Engineer: The target is a transposase zinc-ribbon domain-containing protein from Bacteroidota.
Target sequence: MNEFKVYYNFFDEEEFCVQILKNIRQQQGVVCKKCENETHYWKNDKKKFECKKCNYRTSLKKDTIMENSNLPLQYWLSVIVYLNTTGENISALNLQKKLGHNRYEPIWLMLKKIKKISKTDLLNQISIIEHGKNNNLSLKKLK
Starting binder sequence: QEEEEEEEEEEKKEAKQFFQNLISNFSKDSLKEIKKILEKLLKKSGSKGMRPFLMILIFFLNLILKQ

Predicted starting complex, target first:
Amino acid sequence: MNEFKVYYNFFDEEEFCVQILKNIRQQQGVVCKKCENETHYWKNDKKKFECKKCNYRTSLKKDTIMENSNLPLQYWLSVIVYLNTTGENISALNLQKKLGHNRYEPIWLMLKKIKKISKTDLLNQISIIEHGKNNNLSLKKLK
Amino acid sequence: QEEEEEEEEEEKKEAKQFFQNLISNFSKDSLKEIKKILEKLLKKSGSKGMRPFLMILIFFLNLILKQ
Repeated sequence: MNEFKVYYNFFDEEEFCVQILKNIRQQQGVVCKKCENETHYWKNDKKKFECKKCNYRTSLKKDTIMENSNLPLQYWLSVIVYLNTTGENISALNLQKKLGHNRYEPIWLMLKKIKKISKTDLLNQISIIEHGKNNNLSLKKLK
Repeated sequence: QEEEEEEEEEEKKEAKQFFQNLISNFSKDSLKEIKKILEKLLKKSGSKGMRPFLMILIFFLNLILKQ
């Protein structure tokens, strides 16, 4: 059985985590909130998608469960993968200790958001479920 | 023990480079075939060093392929 530490250290480079999330969002298709255009430039220096039609910029985390979080992507990705690949359960207090994070509430909120998704629905949460919580992601998945 | 840690670090580096190459360069059809190969390796592997990296790779391939 693998320790959480192996998963945590796999995501220890922020740029690697950014590339993972960027590529997932590109594969799912980024849709401009302003004009609904579906083609974007990737602005690596800003970590944002820029609409080719109207130049509106969509942040990397927009419409994901991570959107309003200041926690590192390392925390998010390592916990998501750990819980979904190992089947282990972890309390917010124990997770806070494993992450070495000094505030309980952000960790509890992160874990709550991750656990709210069944294993079979995790794909929707990374892909932009935050604003489409009324089953929008399920409709996209059917297409 | 020091050899195990160095081997784990090398395996981590290889897995990360492999994954970055996959997500940057391959079509969904190619990624489906690569996923099958990784799943076969996971079944054969009793190796403690590679198993978590294979599970991580397969997890993200599942995310990419199921949209």

Analyst: The structures and the outcomes I give are all computed; they reflect how good each interface is predicted to be, and no experiment stands behind them.

Engineer: The first step combines P52G, I56V and F60M, all on the binder's helix 3. How would you characterise their impact on the bound state?

Analyst: The bound state is predicted to be strongly destabilised, so the starting design remains the running best. There, P52 touches target residues N2, V6 and Y7; I56 sits against Y7, F10 and V81; and F60 reaches F11, I20, I24 and V81. With the three mutations the model no longer places the binder reliably, so no new contacts can be read. All three shrink or slim a side chain facing a greasy surface, which probably hurts, but the step can't say which matters most.

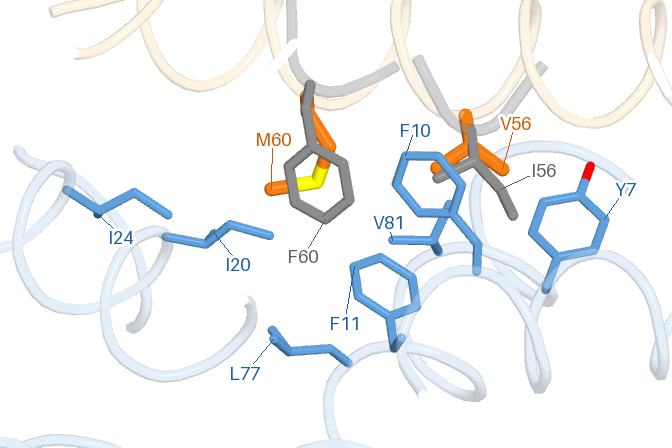
Close-up of I56V and F60M, with the old side chains in gray, the new ones in orange and target residues including Y7, F10, I24 and V81 in blue. These views use one predicted model apiece and draw its polar contacts as dashes; only those that persist from model to model count as bonds in the text.

Engineer: Next is P52H alone. Does it cost us anything in binding to the target?

Analyst: No, it is predicted to gain binding, and H52 joins the running best. P52 leans on the target's N2, V6 and Y7. H52 keeps V6 and Y7, trades N2 for E3, and adds a hydrogen bond to Y7. The likely reason is polarity: histidine can hydrogen-bond through its side chain, and proline's cannot. The pose also shifts, with binder K16 gaining a hydrogen bond to the backbone of F10 and L63 losing L123.

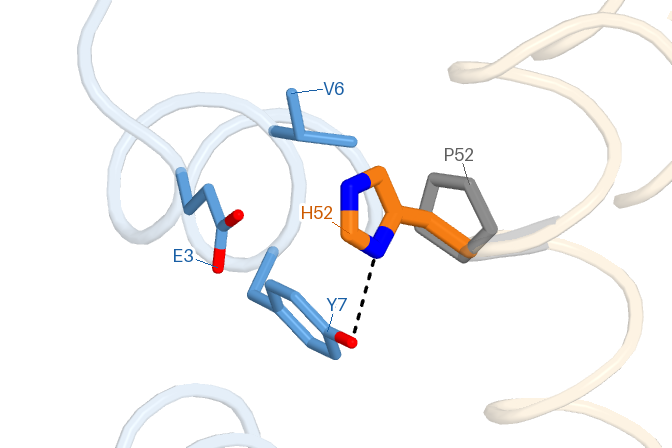
Close-up of P52H, with the old binder laid onto the new pose, beside target residues E3, V6 and Y7.

Engineer: This step takes K35W and E39V on helix 2 together with H52N on helix 3. Relative to the running best, would they be expected to raise or lower binding to the target?

Analyst: Lower it, most likely, and by a lot, so H52 stays. Positions 35 and 39 have no steady target contact before or after. N52 keeps only V6, losing E3, Y7 and the hydrogen bond to Y7. Asparagine is polar too, but it is smaller and lacks the aromatic ring, which may be why it holds less. Since the mutations come together, H52N is a suspect rather than a proven cause.

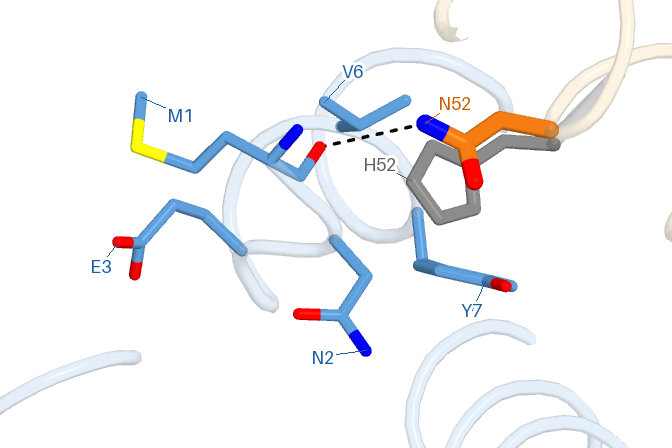
Close-up of H52N beside target residues E3, V6 and Y7.

Engineer: Now K36L on helix 2, with I58V and F59I on helix 3. Would the binder bind better or worse after these?

Analyst: Much worse, according to the prediction; the running best is unchanged. K36 and I58 have no steady contact to lose. F59 does: it lies against the target's I80, V81, N84 and T85. The model finds no dependable pose for the variant, so F59's replacement can't be followed. Losing a broad aromatic ring there is a plausible cause, though not an isolated one.

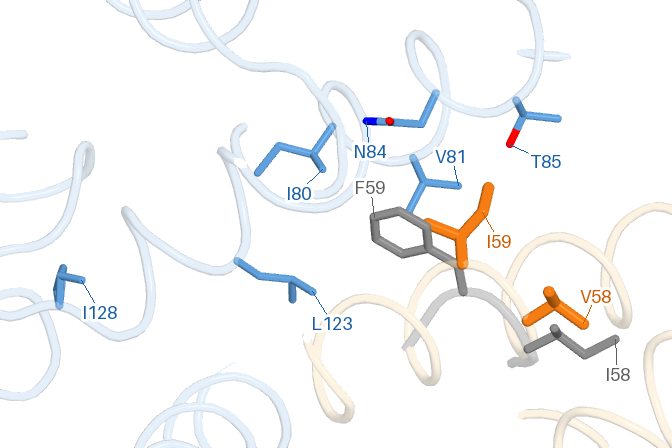
Close-up of F59I and I58V near target residues I80, V81, N84 and T85.

Engineer: The next step joins K12P on helix 1, F60M on helix 3 and Q67T in the C-terminal loop. Do they confer improved recognition of the target?

Analyst: No, predicted recognition worsens greatly, and none of them is kept. K12 makes a hydrogen bond to the backbone of N9, a salt bridge with D12 and a contact with F10; P12 only grazes N9 and F10. M60 keeps F11 and I20 but drops I24 and V81. T67 loses the contacts Q67 has with Q28 and Q125. Proline has no charge to offer D12, a likely part of the loss, but three contact positions weaken at once.

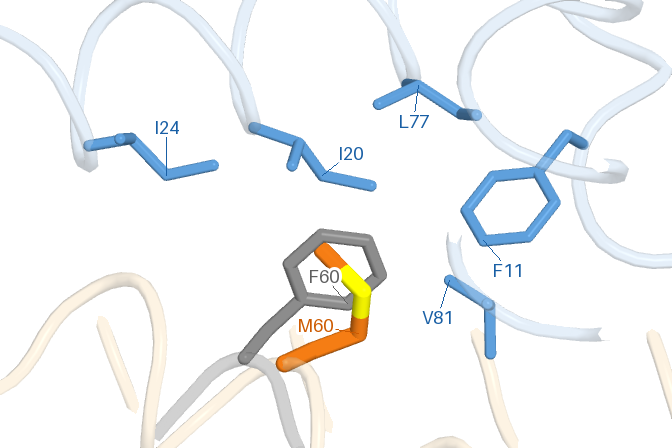
Close-up of F60M beside target residues F11, I20, I24 and V81.

Engineer: Consider I56Y and L63I, both on helix 3. Comment on whether they favour or disfavour binding to the target.

Analyst: They disfavour it strongly in the prediction, so both original residues stay. I56 sits among the target's Y7, F10 and V81, while L63 makes only faint contact with I24, L122 and Q125. The variant has no trustworthy pose. Tyrosine is much bulkier than isoleucine and carries a polar hydroxyl, so it may not suit that greasy spot, but L63I can't be excluded.

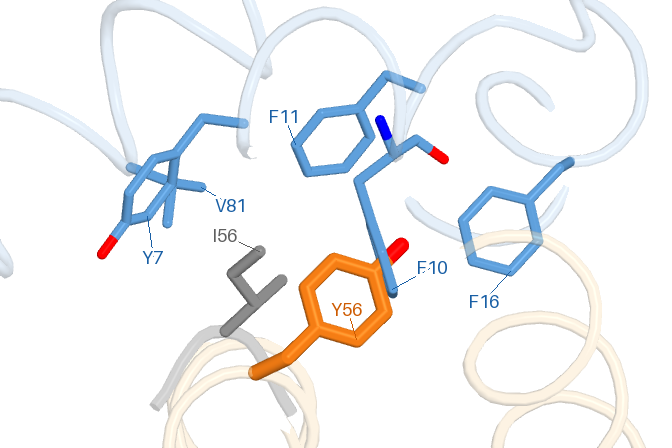
Close-up of I56Y, laid onto the earlier design's pose, near target residues Y7, F10 and V81.

Engineer: S30E on helix 2 comes with K48I at the start of helix 3. How would you characterise their impact on the bound state?

Analyst: The bound state is predicted to be destabilised, and the running best stands. Neither position has a steady target contact before or after, so the contacts don't explain the result. What can be said is that isoleucine at 48 finds nothing to hold.

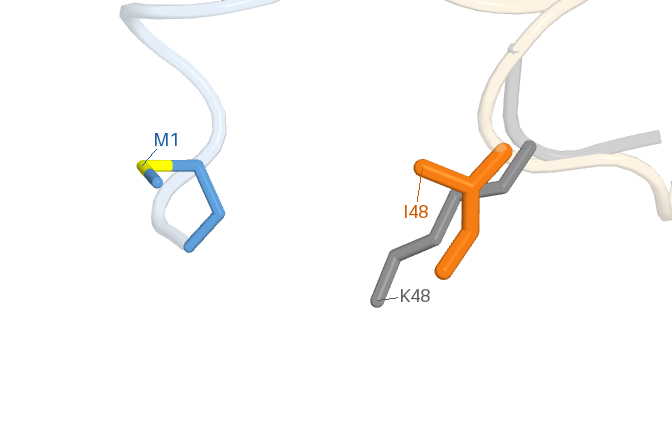
Close-up of K48I near target residue M1.

Engineer: Then K16R on helix 1 and F60W on helix 3. Do they cost us anything in binding to the target?

Analyst: Yes, much of the predicted binding is lost, and K16 and F60 remain. K16 forms salt bridges with the target's D12 and E13, hydrogen-bonds to the backbone of F10, and rests on F10 and F16. F60 contacts F11, I20, I24 and V81. No reliable pose emerges for the pair. Arginine keeps the positive charge, so charge alone can't account for this; tryptophan's extra bulk at 60 is one possibility.

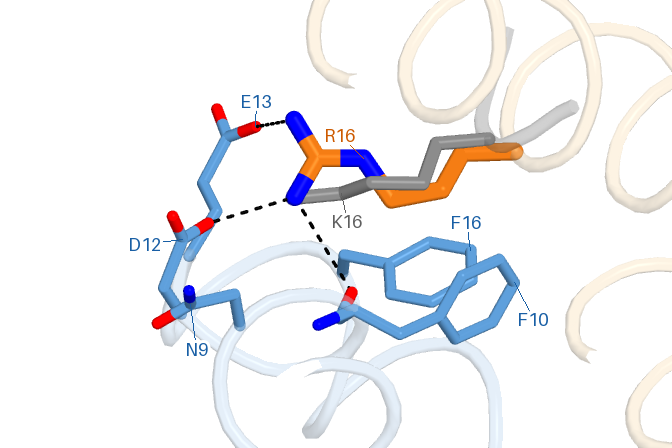
Close-up of K16R near target residues F10, D12, E13 and F16.

Engineer: This step has K12H and A15I on helix 1, plus K36T on helix 2. Relative to the running best, would they be expected to raise or lower binding to the target?

Analyst: Lower it, most likely, so nothing changes in the running best. H12 loses every steady contact K12 has, including the salt bridge with D12 and the hydrogen bond to N9's backbone. I15 gains a firmer hold on F10, where A15 only grazes it, and position 36 touches nothing either way. Histidine is shorter than lysine and mostly uncharged at neutral pH, which probably outweighs the gain at 15.

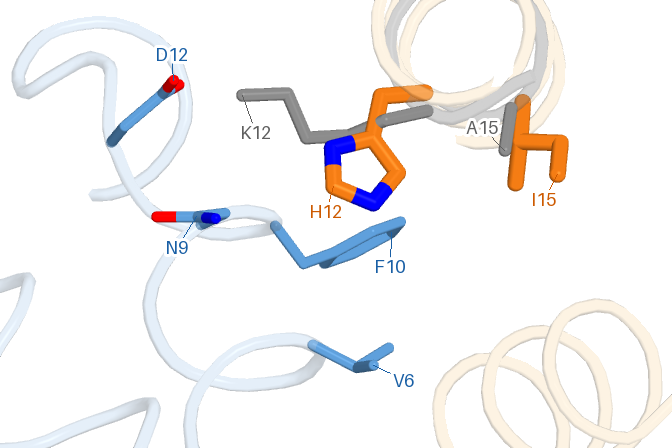
Close-up of K12H and A15I beside target residues N9, F10 and D12.

Engineer: Next are Q1S at the N-terminus, I64L near the end of helix 3, and Q67I in the closing loop. Would the binder bind better or worse after these?

Analyst: Better, by the prediction, and all three are carried forward. S1 has no steady contact, as before. L64 loosens its hold on the target's Q27. I67 keeps Q28, gives up Q125, and picks up Q27 and L123. A greasy side chain meeting L123 is a reasonable explanation, though the step doesn't separate the three. The pose shifts, and K16 loses its hydrogen bond to F10's backbone.

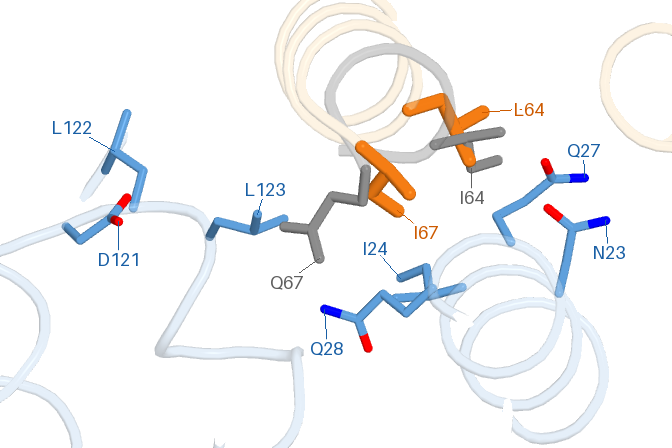
Close-up of Q67I and I64L near target residues Q27, Q28 and L123.

Engineer: Now I23L on helix 1, with K48F and L63V on helix 3. Do they confer improved recognition of the target?

Analyst: Yes, predicted recognition improves, and all three join the running best. L23 keeps N23 and adds I20. F48 rests on the target's E3 and V6, where K48 had no steady contact. V63 keeps I24 but exchanges L123 and I126 for L122. The new aromatic contact with V6 is a likely contributor, though the credit is shared.

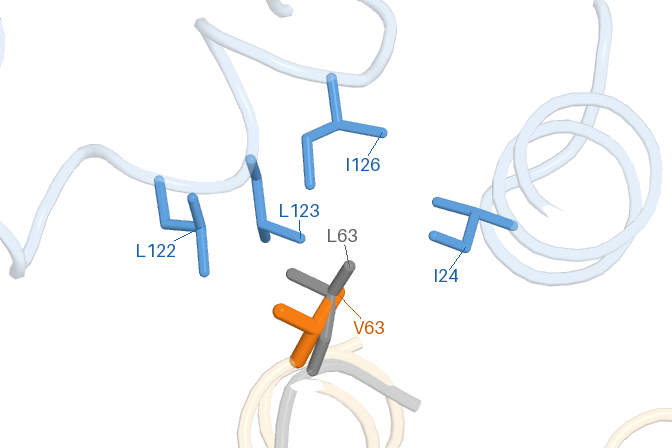
Close-up of L63V near target residues I24, L122, L123 and I126.

Engineer: A15Y on helix 1 is paired with M55V on helix 3. Comment on whether they favour or disfavour binding to the target.

Analyst: They disfavour it in the prediction, so A15 and M55 stay. Locally little changes: position 15 still grazes F10, and position 55 still touches T85. Elsewhere the pose shifts, and H52 loses E3 and its hydrogen bond to Y7, while F48 loses E3. Tyrosine's bulk may force that shift, but M55V could contribute.

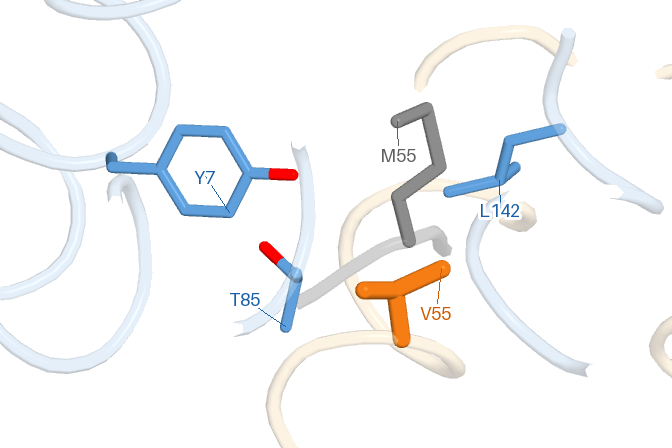
Close-up of M55V beside target residues Y7, T85 and L142.

Engineer: Staying on helix 1, the next step is F19L with N21K. How would you characterise their impact on the bound state?

Analyst: The bound state is predicted to be stabilised, and both mutations are kept. F19 contacts the target's F16 and I20; L19 keeps I20 and swaps F16 for F10. Position 21 has no steady contact either way. Nearby, A15 now settles on F10, and L23 adds I24 plus a hydrogen bond from its own backbone to Q27. The smaller leucine may let helix 1 sit closer, though N21K comes along with it.

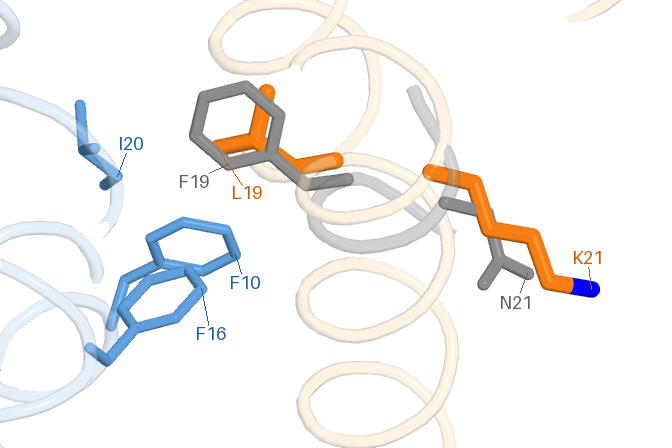
Close-up of F19L and N21K beside target residues F10, F16 and I20.

Engineer: Take K16I and L23Q on helix 1 with V63M on helix 3. Do they cost us anything in binding to the target?

Analyst: Yes, a large loss of binding is predicted, and all three are dropped. K16 holds D12 and E13 by salt bridges, L23 lies on I20, N23 and I24, and V63 touches I24. The variant's pose is too uncertain to read. Isoleucine can't pair with the acids, and glutamine puts a polar group against greasy residues; either could be responsible.

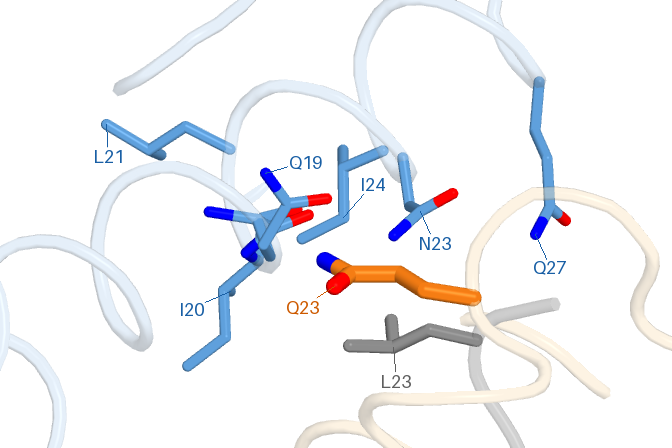
Close-up of L23Q, laid onto the earlier design's pose, near target residues I20, N23, I24 and Q27.

Engineer: Q20M on helix 1 and K66S at the end of helix 3 come next. Relative to the running best, would they be expected to raise or lower binding to the target?

Analyst: Neither; binding is predicted to stay about the same, and the running best keeps Q20 and K66. M20 still contacts F16 and adds Q19. S66 exchanges K66's faint touches on D121 and L123 for L142. These are small trades at the rim, which fits the flat result.

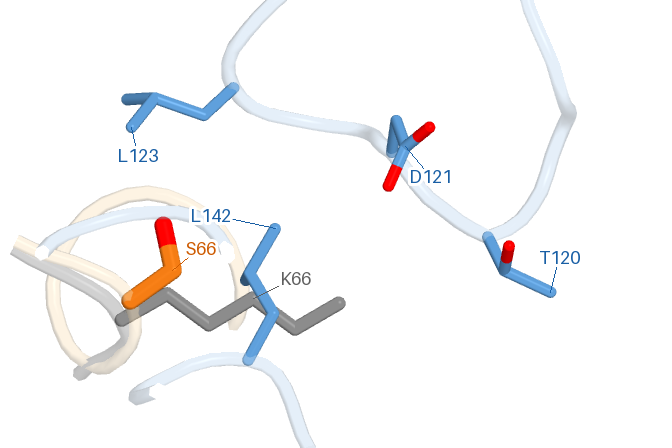
Close-up of K66S near target residues D121, L123 and L142.

Engineer: And K16F with Q20L, both on helix 1: would the binder bind better or worse after these?

Analyst: Worse, apparently, in the prediction, so neither is adopted. F16 on the binder keeps the target's F10 and F16 and adds I20, but the salt bridges with D12 and E13 go. L20 trades F16 for I20. The pose shifts, and K12 loses all its contacts, though K13 picks up a salt bridge with D12. More greasy contact seems not to repay the lost charge pairing.

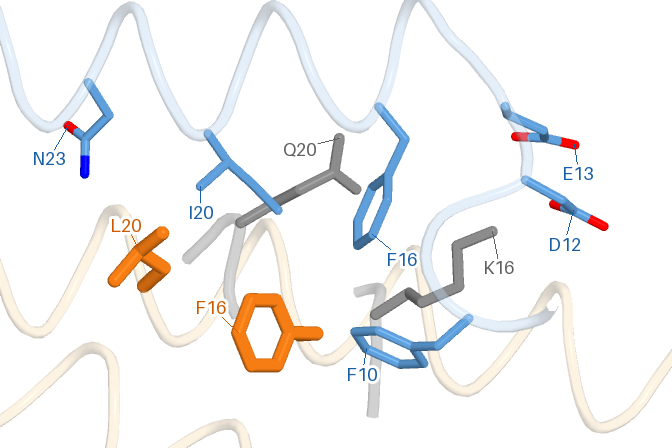
Close-up of K16F and Q20L near target residues F10, D12, E13, F16 and I20.

Engineer: Which design stands at the end?

Analyst: The one carrying Q1S, F19L, N21K, I23L, K48F, P52H, L63V, I64L and Q67I. It is predicted to bind far better than the starting design.
Final binder sequence: SEEEEEEEEEEKKEAKQFLQKLLSNFSKDSLKEIKKILEKLLKKSGSFGMRHFLMILIFFLNVLLKI

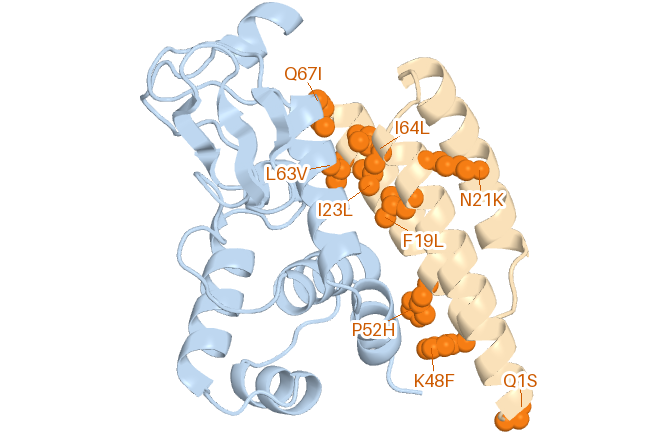
The whole final complex, with the target in pale blue, the binder in pale orange, and the side chains that differ from the start as orange spheres.

Engineer: So what does this target want from a binder?

Analyst: The predictions favor two helices with different jobs. On helix 1, lysines at 12 and 16 suit the acidic D12 and E13; every replacement tried at either position came in a losing combination, even arginine at 16. Between and beyond them, keep 15 small and use leucine at 19 and 23 against F10, I20 and I24.

On helix 3, keep I56, F59 and F60 for the greasy patch around F10, I24 and V81. Smaller or larger replacements at 56 and 60 appeared only in heavily losing steps, as did F59I, though always with other mutations. Histidine at 52 has the clearest support, because P52H was tried alone; glycine and asparagine there came only in losing groups. Phenylalanine at 48 and isoleucine at 67 add useful-looking contacts at the edges, with shared credit.

Avoid giving up the lysines' charge, putting polar groups against the greasy patch, or crowding it with bulk. Position 20 looks more forgiving, at least to methionine.